The surface this nanobody covers on mitochondrial elongation factor Ts (tsfm) from Dictyostelium discoideum is a largely helical patch, with a hydrophobic centre and a rim of charged side chains and loops. All structures and binding outcomes here are computed, and none is measured in an experiment.

Target sequence: PTELVVQLRKKTQSPVQECKKALQASNNDMDGAIKWLLEKGKATAEKLKSRVSAEGIISVLVDSGSGKAVILEMNSETDFVSRGDIFRNLARDISKATLSNPISGGKLAENGILELDPTQVENIYPIKINITNEDGVAEEMTIKDSIVRIVSKLRENIVIRRASFIQPLNNNNNNSKSYISSYAHDSTSEKKDVGRLGSIVQFEYQGDCNNMNSLKEFANQLAIHIVSNSPSVVTVNDIPSSVLEECKNNNKNPESLYDDMVLYEQSYMYSPDHSVKQYLEILSEKLGIKNLSVKTFRRYAIGETAERV

Starting nanobody (VHH) sequence: QLQLVESGGGLVQAGGSMRLSCAASGTFMAYVMGWHRQAPGKQRELVARIWSGSYDYDDSVKGRFTISRDNTKNTVYLQMNSLKVEDTAVYYCAAGEYMGWNSGKEYDYWGQGTQVTVSS

A model of the two together, with the target as the first chain:
């Protein structure tokens, strides 16, 4: 009946025709219909799993109070879906859940950032979803189940490709303080929290900053610089030995890598007469702090991982 | 039941501009809203669609047409600039559930159409 279909649609956010089928299959038993939709959604998502999902968005989220940040790549089959609010809000909710829960596992990268396993993100962290923006009750579920439900509605595959997490600094670490900034490049988003390119950056310093607004402005500008200039390591010493060997095997001077790869060696976008390293030193003195440095960063761009193709 | 009513059509010279409106009888926030057109003797074709903040255009109208929506008025618009004689058609507003890119004819609700005639 129509009343049960309306209730089921509000509760599951499933298409009307699927809600009708679920109620018919379940003899108008609401709990049975919900289970039917879940199982059909799983079957649909499994069928779609092999489809290439090369479009997507980057989501960034910083929790300044706890000193944490996450950067996430989530992919869709089409840019029509990835530009949509349902998809972008899902990515935001996943990022929020990742920050709000204890991080279990992940692989520590050379720059100190934690590379998260997408399966852990999917299976552990709950989110609440409301895919229609109607006055329906948001239902808490795992990220995996929410993806299955949205995939079954949209009939397009959705995957979490990768995620990286910045851990809090040790609060008892010789009076070290941190600040984290982020940036996502998307001309249509005022929040700058989702886009096709993104970065998160963790700064470390000692002492009392005499102008936090200036530090915040610089931190935001450096996140933009990282998106624009695509460094992969903070310092020359962070260049992987395999990359140095490849350079040597091709009879190239390792210094040819610096402007491309090394953040500290790049000309700073907002003060081009200075390298990023030089500008950090200048700003430290101006702010009355010591050793302002980039502890870690991560930059994502849609489609940059070669293994996916 | 969602009812759709188009308006704004008429006669315009080539190179001119025109704005079509599609008023809906209720909220359409969850729907794909689209403009289709049917020229004399031709099949109805998608012109533009909008869903969840995302939009898409047929290649023949990219850069010239803009779809938009006003959720407070339950209205979808099609701004048509640099009109060509080839744009002459009945333009229909449609709404339906998004169920994949290639689903094609997912629209459950259609308006009656508004005539656009572009003179040379």
């Amino acid at each position: 009946p129509t009343e049960l279909v309306v209730q089921l649609r509000k509760k599951t956010q499933s298409p009307v025709q699927e809600c009708k089928k679920a109620l018919q299959a379940s003899n108008n038993d609401m709990d049975g219909a919900i289970k039917w939709l879940l199982e059909k959604g799983k079957a649909t998502a499994e069928k779609l799993k092999s489809r290439v999902s090369a479009e997507g968005i980057i989501s960034v989220l910083v929790d300044s109070g706890s000193g944490k940040a996450v950067i996430l790549e989530m992919n869709s089959e089409t840019d029509f879906v990835s530009r949509g609010d349902i998809f972008r809000n899902l990515a935001r909710d996943i990022s929020k859940a990742t920050l709000s829960n204890p991080i279990s596992g992940g692989k520590l990268a050379e720059n100190g950032i934690l590379e998260l396993d997408p399966t852990q993100v999917e299976n552990i962290y709950p989110i609440k979803i409301n895919i229609t923006n109607e006055d329906g009750v948001a239902e808490e579920m795992t990220i995996k189940d929410s993806i299955v439900r949205i995939v079954s509605k949209l009939r397009e595959n959705i995957v979490i490709r990768r995620a990286s997490f910045i851990q809090p600094l040790n609060n008892n670490n010789n009076n070290s303080k941190s600040y984290i900034s982020s940036y996502a490049h998307d001309s249509t988003s005022e929040k700058k929290d989702v886009g096709r390119l993104g970065s998160i950056v963790q700064f470390e310093y000692q002492g009392d900053c005499n102008n936090m607004n200036s530090l915040k402005e610089f931190a935001n500008q450096l996140a933009i610089h990282i998106v624009s200039n695509s460094p992969s390591v903070v310092t020359v010493n962070d260049i992987p030995s395999s990359v140095l060997e490849e350079c040597k095997n091709n009879n190239k001077n390792p210094e040819s890598l610096y402007d491309d790869m090394v953040l500290y060696e790049q000309s700073y976008m907002y003060s081009p007469d200075h390298s990023v390293k030089q500008y950090l030193e200048i700003l430290s003195e101006k702010l009355g702090i010591k050793n302002l440095s980039v502890k870690t960063f991560r930059r994502y761009a849609i489609g940059e991982t070669a293994e996916r193709v | 039941q969602l009812q759709l009513v188009e308006s704004g059509g008429g006669l315009v010279q080539a190179g001119g501009s025109m704005r079509l409106s599609c008023a809906a009888s209720g909220t359409f926030m969850a729907y794909v809203m689209g403009w289709h057109r049917q020229a004399p003797g031709k099949q109805r074709e998608l012109v533009a669609r909008i869903w969840s903040g995302s939009y898409d255009y047929d290649d023949s109208v990219k850069g010239r047409f803009t779809i938009s929506r006003d959720n407070t008025k339950n209205t979808v618009y099609l701004q048509m600039n640099s009109l060509k004689v080839e744009d002459t058609a009945v333009y229909y507003c449609a709404a339906g559930e998004y169920m994949g890119w290639n689903s094609g004819k997912e629209y459950d609700y259609w308006g009656q159409g508004t005539q656009v005639t572009v003179s040379s």

Numbering is sequential along each chain, with no antibody scheme. On the target, F80, V81, I86 and L154 form the centre, while R9, R83, D85, K153 and E156 lie around it. The binder reaches this surface mainly through CDR2 and CDR3. Each design is built on and compared with the best one so far, called the parent.

## Design 1: A30→N, S52→K

Binder A30, in CDR1, grazes target R9, T132 and E134. S52, in CDR2, rests on target G84 and hydrogen-bonds to the backbone of D85 and I86. The paired edits leave the nanobody a far weaker predicted binder, and the parent stays.

The model finds no reliable placement for the variant. Losing the serine's close fit to the target backbone may contribute, but the edits cannot be separated.

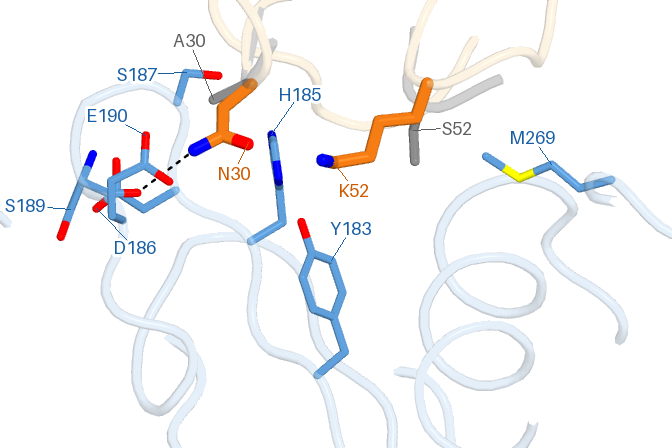
A30→N and S52→K, with the old binder laid onto the new pose, old side chains in gray, new ones in orange, and target residues including Y183, H185 and D186 in blue. Throughout, dashed lines are the polar contacts of just the one model drawn; some don't hold up in repeat predictions, and the text doesn't count them.

## Design 2: A30→M, Y55→M

A30 has only its light contacts at the rim, and Y55, in CDR2, hydrogen-bonds through its backbone to target R83. Against the target, the variant is predicted to perform on par with the parent, which is retained.

M30 lies against target R9, Q13 and E134, M55 keeps the backbone bond, and binder D56 gains a salt bridge to R83. The added contacts bring no evident benefit.

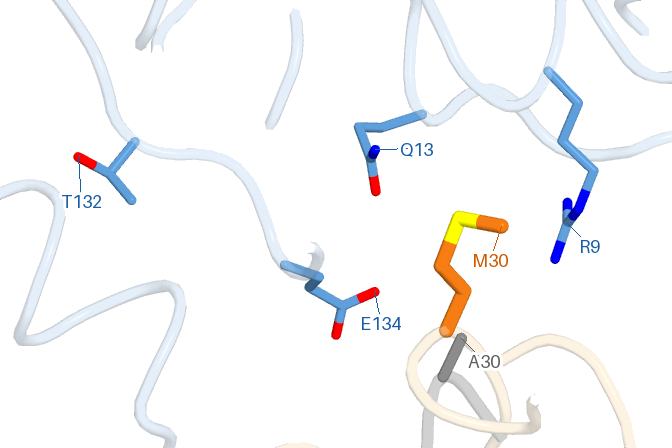
A30→M beside target R9, Q13, T132 and E134.

## Design 3: A30→T, Y98→F

The lightly engaged A30 changes together with Y98, a CDR3 residue that contacts target F80, V81 and L154 and hydrogen-bonds to E156. For this binder, the pair is computed to be binding-neutral, and neither edit is kept.

T30 hydrogen-bonds to target R9 and touches E134. F98, lacking the hydroxyl, lies against P15 and R155 instead, and binder W101 loses contact with target T78 and F80. Gains and losses may roughly cancel.

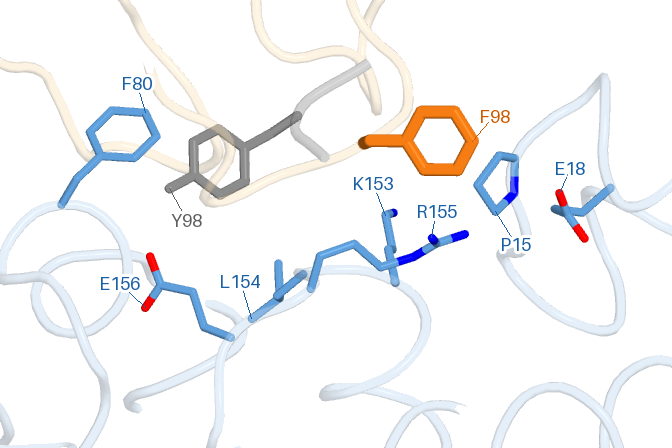
Y98→F among target residues including P15, F80, L154, R155 and E156.

## Design 4: A30→E, K105→W

A30 sits loosely by target R9 and E134, while K105, in CDR3, has no steady partner. With these edits, predicted binding improves slightly, and the design becomes the parent.

E30 forms a salt bridge with target K153 and touches Q13, though it also approaches the like-charged E134. W105 settles on target F80, which binder R49 no longer touches, and binder Y98 loses its V81 contact and E156 hydrogen bond. Either the charge pair or the new aromatic contact could supply the small gain.

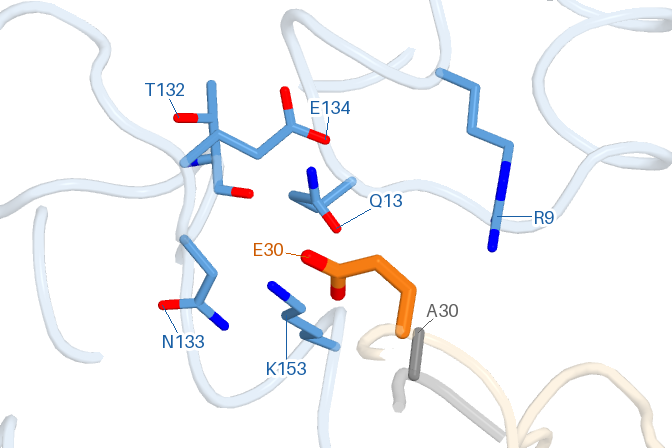
A30→E with target residues including R9, Q13, E134 and K153.

## Design 5: Y55→T

Y55 holds target R83 through a main-chain hydrogen bond. With Y55→T on the binder, modelled binding is flat against the parent, so the edit is dropped.

T55 makes the same bond. Since that bond needs no particular side chain, the ring appears dispensable.

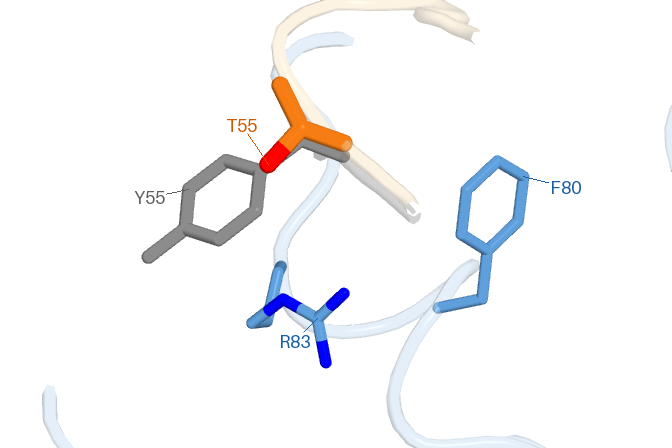
Y55→T next to target F80 and R83.

## Design 6: G53→L

G53, in CDR2, only brushes target R83 and D85. G53→L leaves a much weaker binder in the prediction, and the parent stands.

No dependable pose emerges. Glycine can adopt backbone angles that other residues disfavor and takes very little room, so leucine may distort the loop or crowd the target.

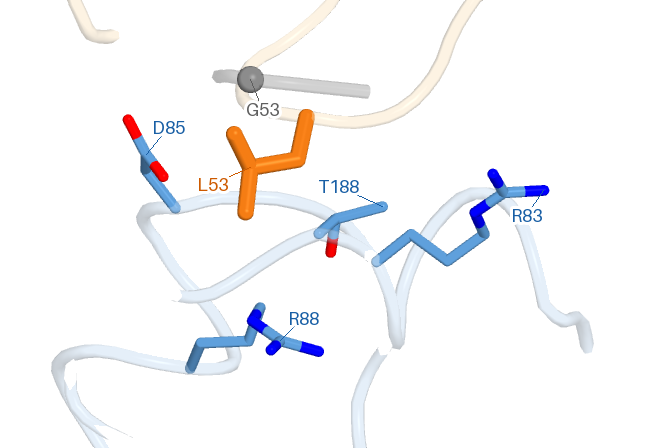
G53→L with target R83, D85, R88 and T188.

## Design 7: Y98→F, W105→K

In the parent, Y98 contacts target F80 and L154, and W105 also leans on F80. This variant is predicted to perform far worse than the parent and is set aside.

Its placement is too uncertain to give contacts. Altering neighbouring supports of F80 may loosen CDR3. However, F98 and K105 are tolerated together in design 3, which differs only at position 30, so the size of the drop is not readily explained.

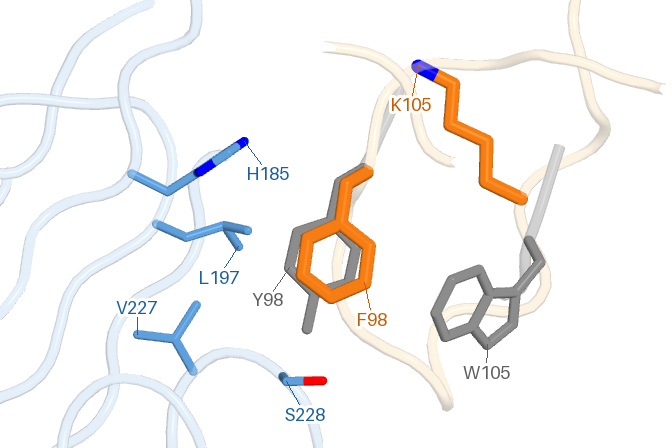
Y98→F and W105→K, with the old binder laid onto the new pose, near target H185, L197, V227 and S228.

## Design 8: G53→K, S54→Y

G53 skims the target, whereas S54 nestles against target F80 and R83, hydrogen-bonding to R83 and to the F80 backbone. For this binder, the edits severely hinder predicted binding and are not carried forward.

The model cannot settle on a complex. Large side chains probably fit poorly in this stretch of CDR2, consistent with design 6, although the share due to Y54 is unknown.

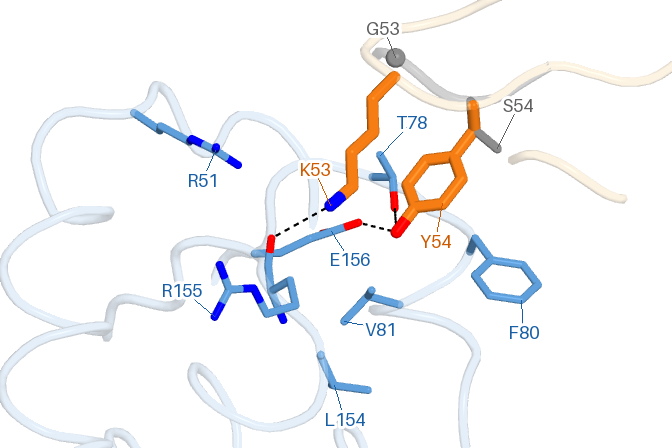
S54→Y and G53→K, with the old binder laid onto the new pose, near target residues including T78, F80, V81 and L154.

## Design 9: S52→G, Y55→L

S52 hydrogen-bonds to the backbone of target D85 and I86 and touches I86, while Y55 has its backbone bond to R83. With this pair, computed binding worsens, and the parent is unchanged.

The binder's main-chain bonds to D85 and R83 survive, but G52 loses the serine's side-chain bonds and the I86 contact. That loss is the likelier cause, given the tolerance at position 55 so far, though it is not isolated.

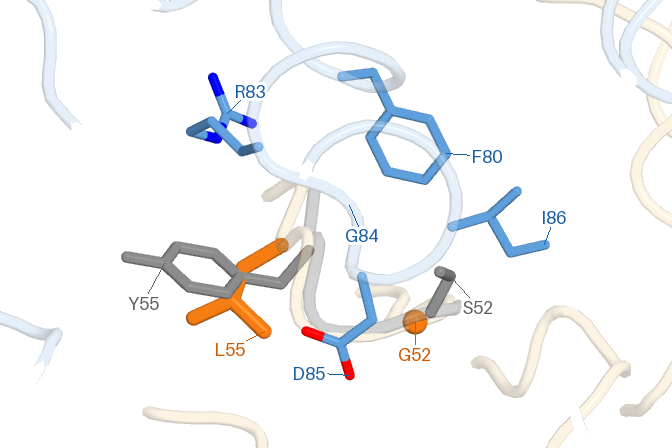
S52→G and Y55→L beside target F80, R83, G84, D85 and I86.

## Design 10: M29→S, Y55→V

M29, in CDR1, makes glancing contact with target N133, and Y55 bonds to R83 as before. With M29→S and Y55→V on the binder, predicted binding is up, and this becomes the parent.

S29 just reaches target E134, and V55 keeps the backbone bond. These nearly unchanged contacts do not explain the gain, and neither edit can be credited alone.

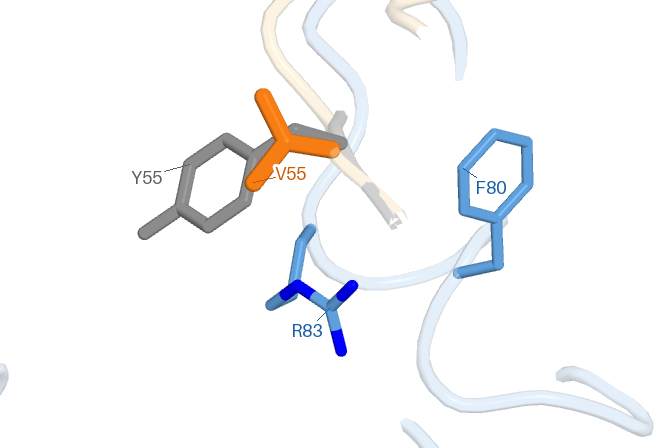
Y55→V next to target F80 and R83.

## Design 11: W101→H

W101, in CDR3, lies across target T78 and F80. W101→H leaves the nanobody a weaker predicted binder, so tryptophan stays.

H101 touches target E77, T78 and E156 and hydrogen-bonds to E156, but both it and binder W105 are now off F80. The new polar contacts apparently fail to repay the lost hydrophobic cover.

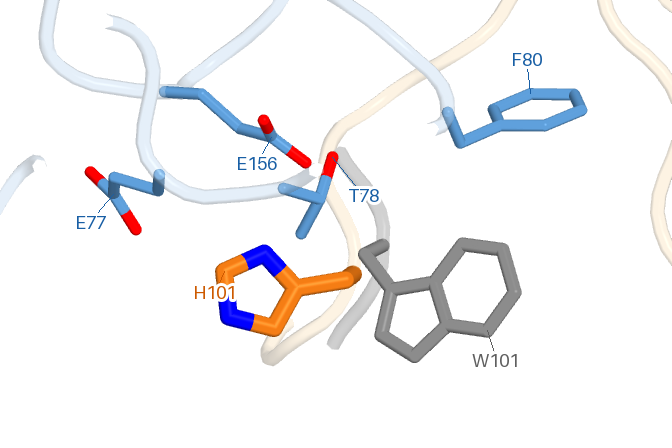
W101→H with target E77, T78, F80 and E156.

## Design 12: W51→S

W51, in CDR2, spans target F80, I86 and L154. The W51→S variant is computed to perform far worse than the parent and is discarded.

There is no trustworthy pose to inspect. A small polar serine presumably cannot fill the space that the indole occupies over the hydrophobic centre.

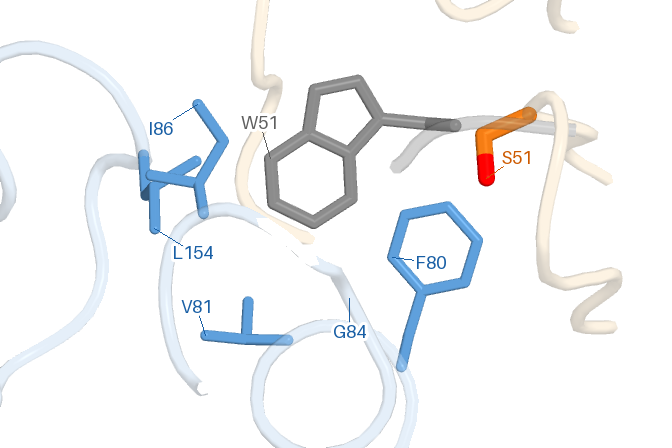
W51→S with target F80, V81, G84, I86 and L154.

## Design 13: W101→I

The parent's W101 still covers target T78 and F80. For this binder, W101→I greatly hinders modelled binding, and the parent remains.

The binding mode is unresolved. Isoleucine is hydrophobic but short and branched, which suggests that the position needs the reach or flat face of a ring.

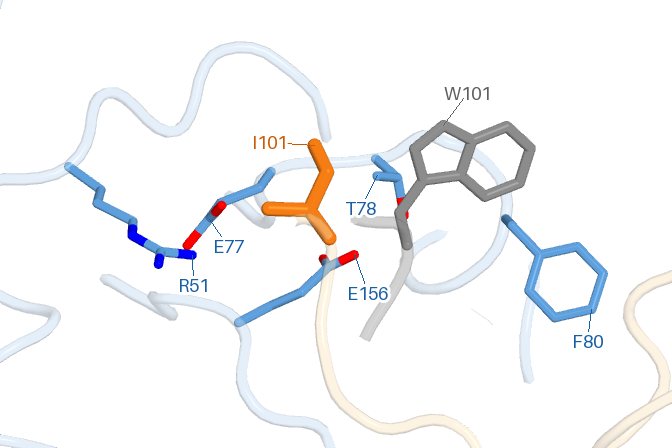
W101→I with target R51, E77, T78, F80 and E156.

## Design 14: W101→Y

This edit puts a phenol ring in place of the indole over target T78 and F80. With W101→Y, predicted binding improves, and the design takes over as parent.

Y101 keeps the same partners. Elsewhere, binder S29 gains a hydrogen bond to target E134, and binder D56 a salt bridge to R83. Tyrosine may preserve the F80 cover that histidine loses while letting the binder seat better than tryptophan does.

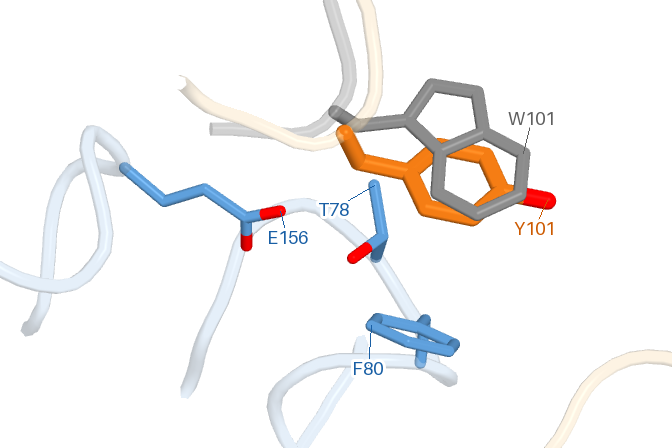
W101→Y beside target T78, F80 and E156.

## Design 15: S52→H

S52 pairs backbone to backbone with target D85, bonds through its hydroxyl to the D85 and I86 backbone, and touches I86. With S52→H on the binder, computed binding is up against the parent, and the edit is kept.

H52 gives up the hydroxyl bonds but retains the backbone pairing and the I86 contact, which glycine lacks in design 9. Binder W51 now reaches target K153 and binder S54 bonds to the G84 backbone, while the D56 salt bridge to R83 is lost. A favorable shift of CDR2 is a plausible cause. Bulk alone at position 52 therefore seems unlikely to explain design 1.

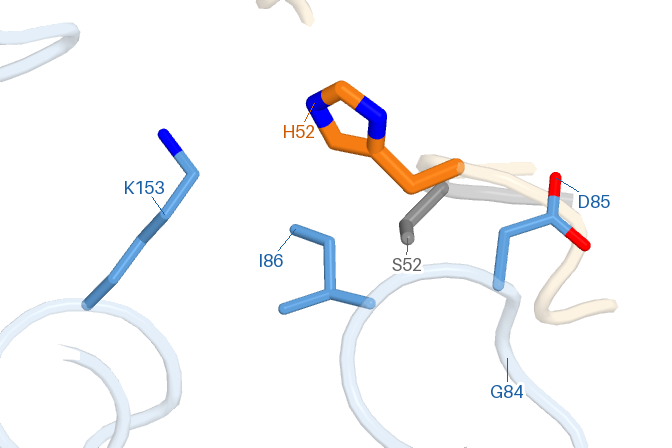
S52→H with target G84, D85, I86 and K153.

## Final design

Design 15 is the best of the series and is predicted to bind far better than the start, with a confidently modelled interface. It carries M29→S, A30→E, S52→H, Y55→V, W101→Y and K105→W.

Final sequence: QLQLVESGGGLVQAGGSMRLSCAASGTFSEYVMGWHRQAPGKQRELVARIWHGSVDYDDSVKGRFTISRDNTKNTVYLQMNSLKVEDTAVYYCAAGEYMGYNSGWEYDYWGQGTQVTVSS

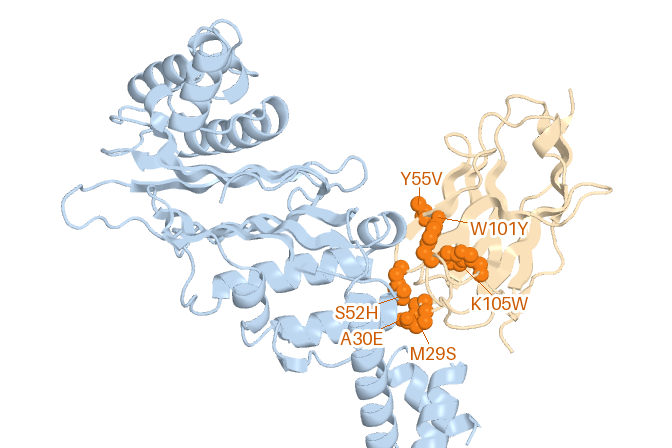
The whole final complex, with the target in pale blue, the binder in pale orange, and side chains that differ from the start as orange spheres.

## What this target wants

The predictions favor aromatic side chains around target F80, supplied by binder W51, Y98, Y101 and W105, with W51 also covering I86 and L154. At position 101, tyrosine ranks above tryptophan, while histidine and especially isoleucine fall below it.

Along target R83 to I86, they favor a close-fitting CDR2 held by backbone hydrogen bonds, with histidine at 52 against I86, glycine at 53 and a small polar residue retained at 54. Position 55 binds through its main chain and accepts varied side chains. At the rim, acidic binder E30 and E97 pair with target K153 and R9, though their separate contributions are untested.

The predictions argue against shrinking W51 to serine, adding bulk at G53, or trading F80 cover for polar contacts. Glycine or lysine at 52, tyrosine at 54, and Y98→F with W105→K also warrant caution, although each fares poorly only as part of a paired edit.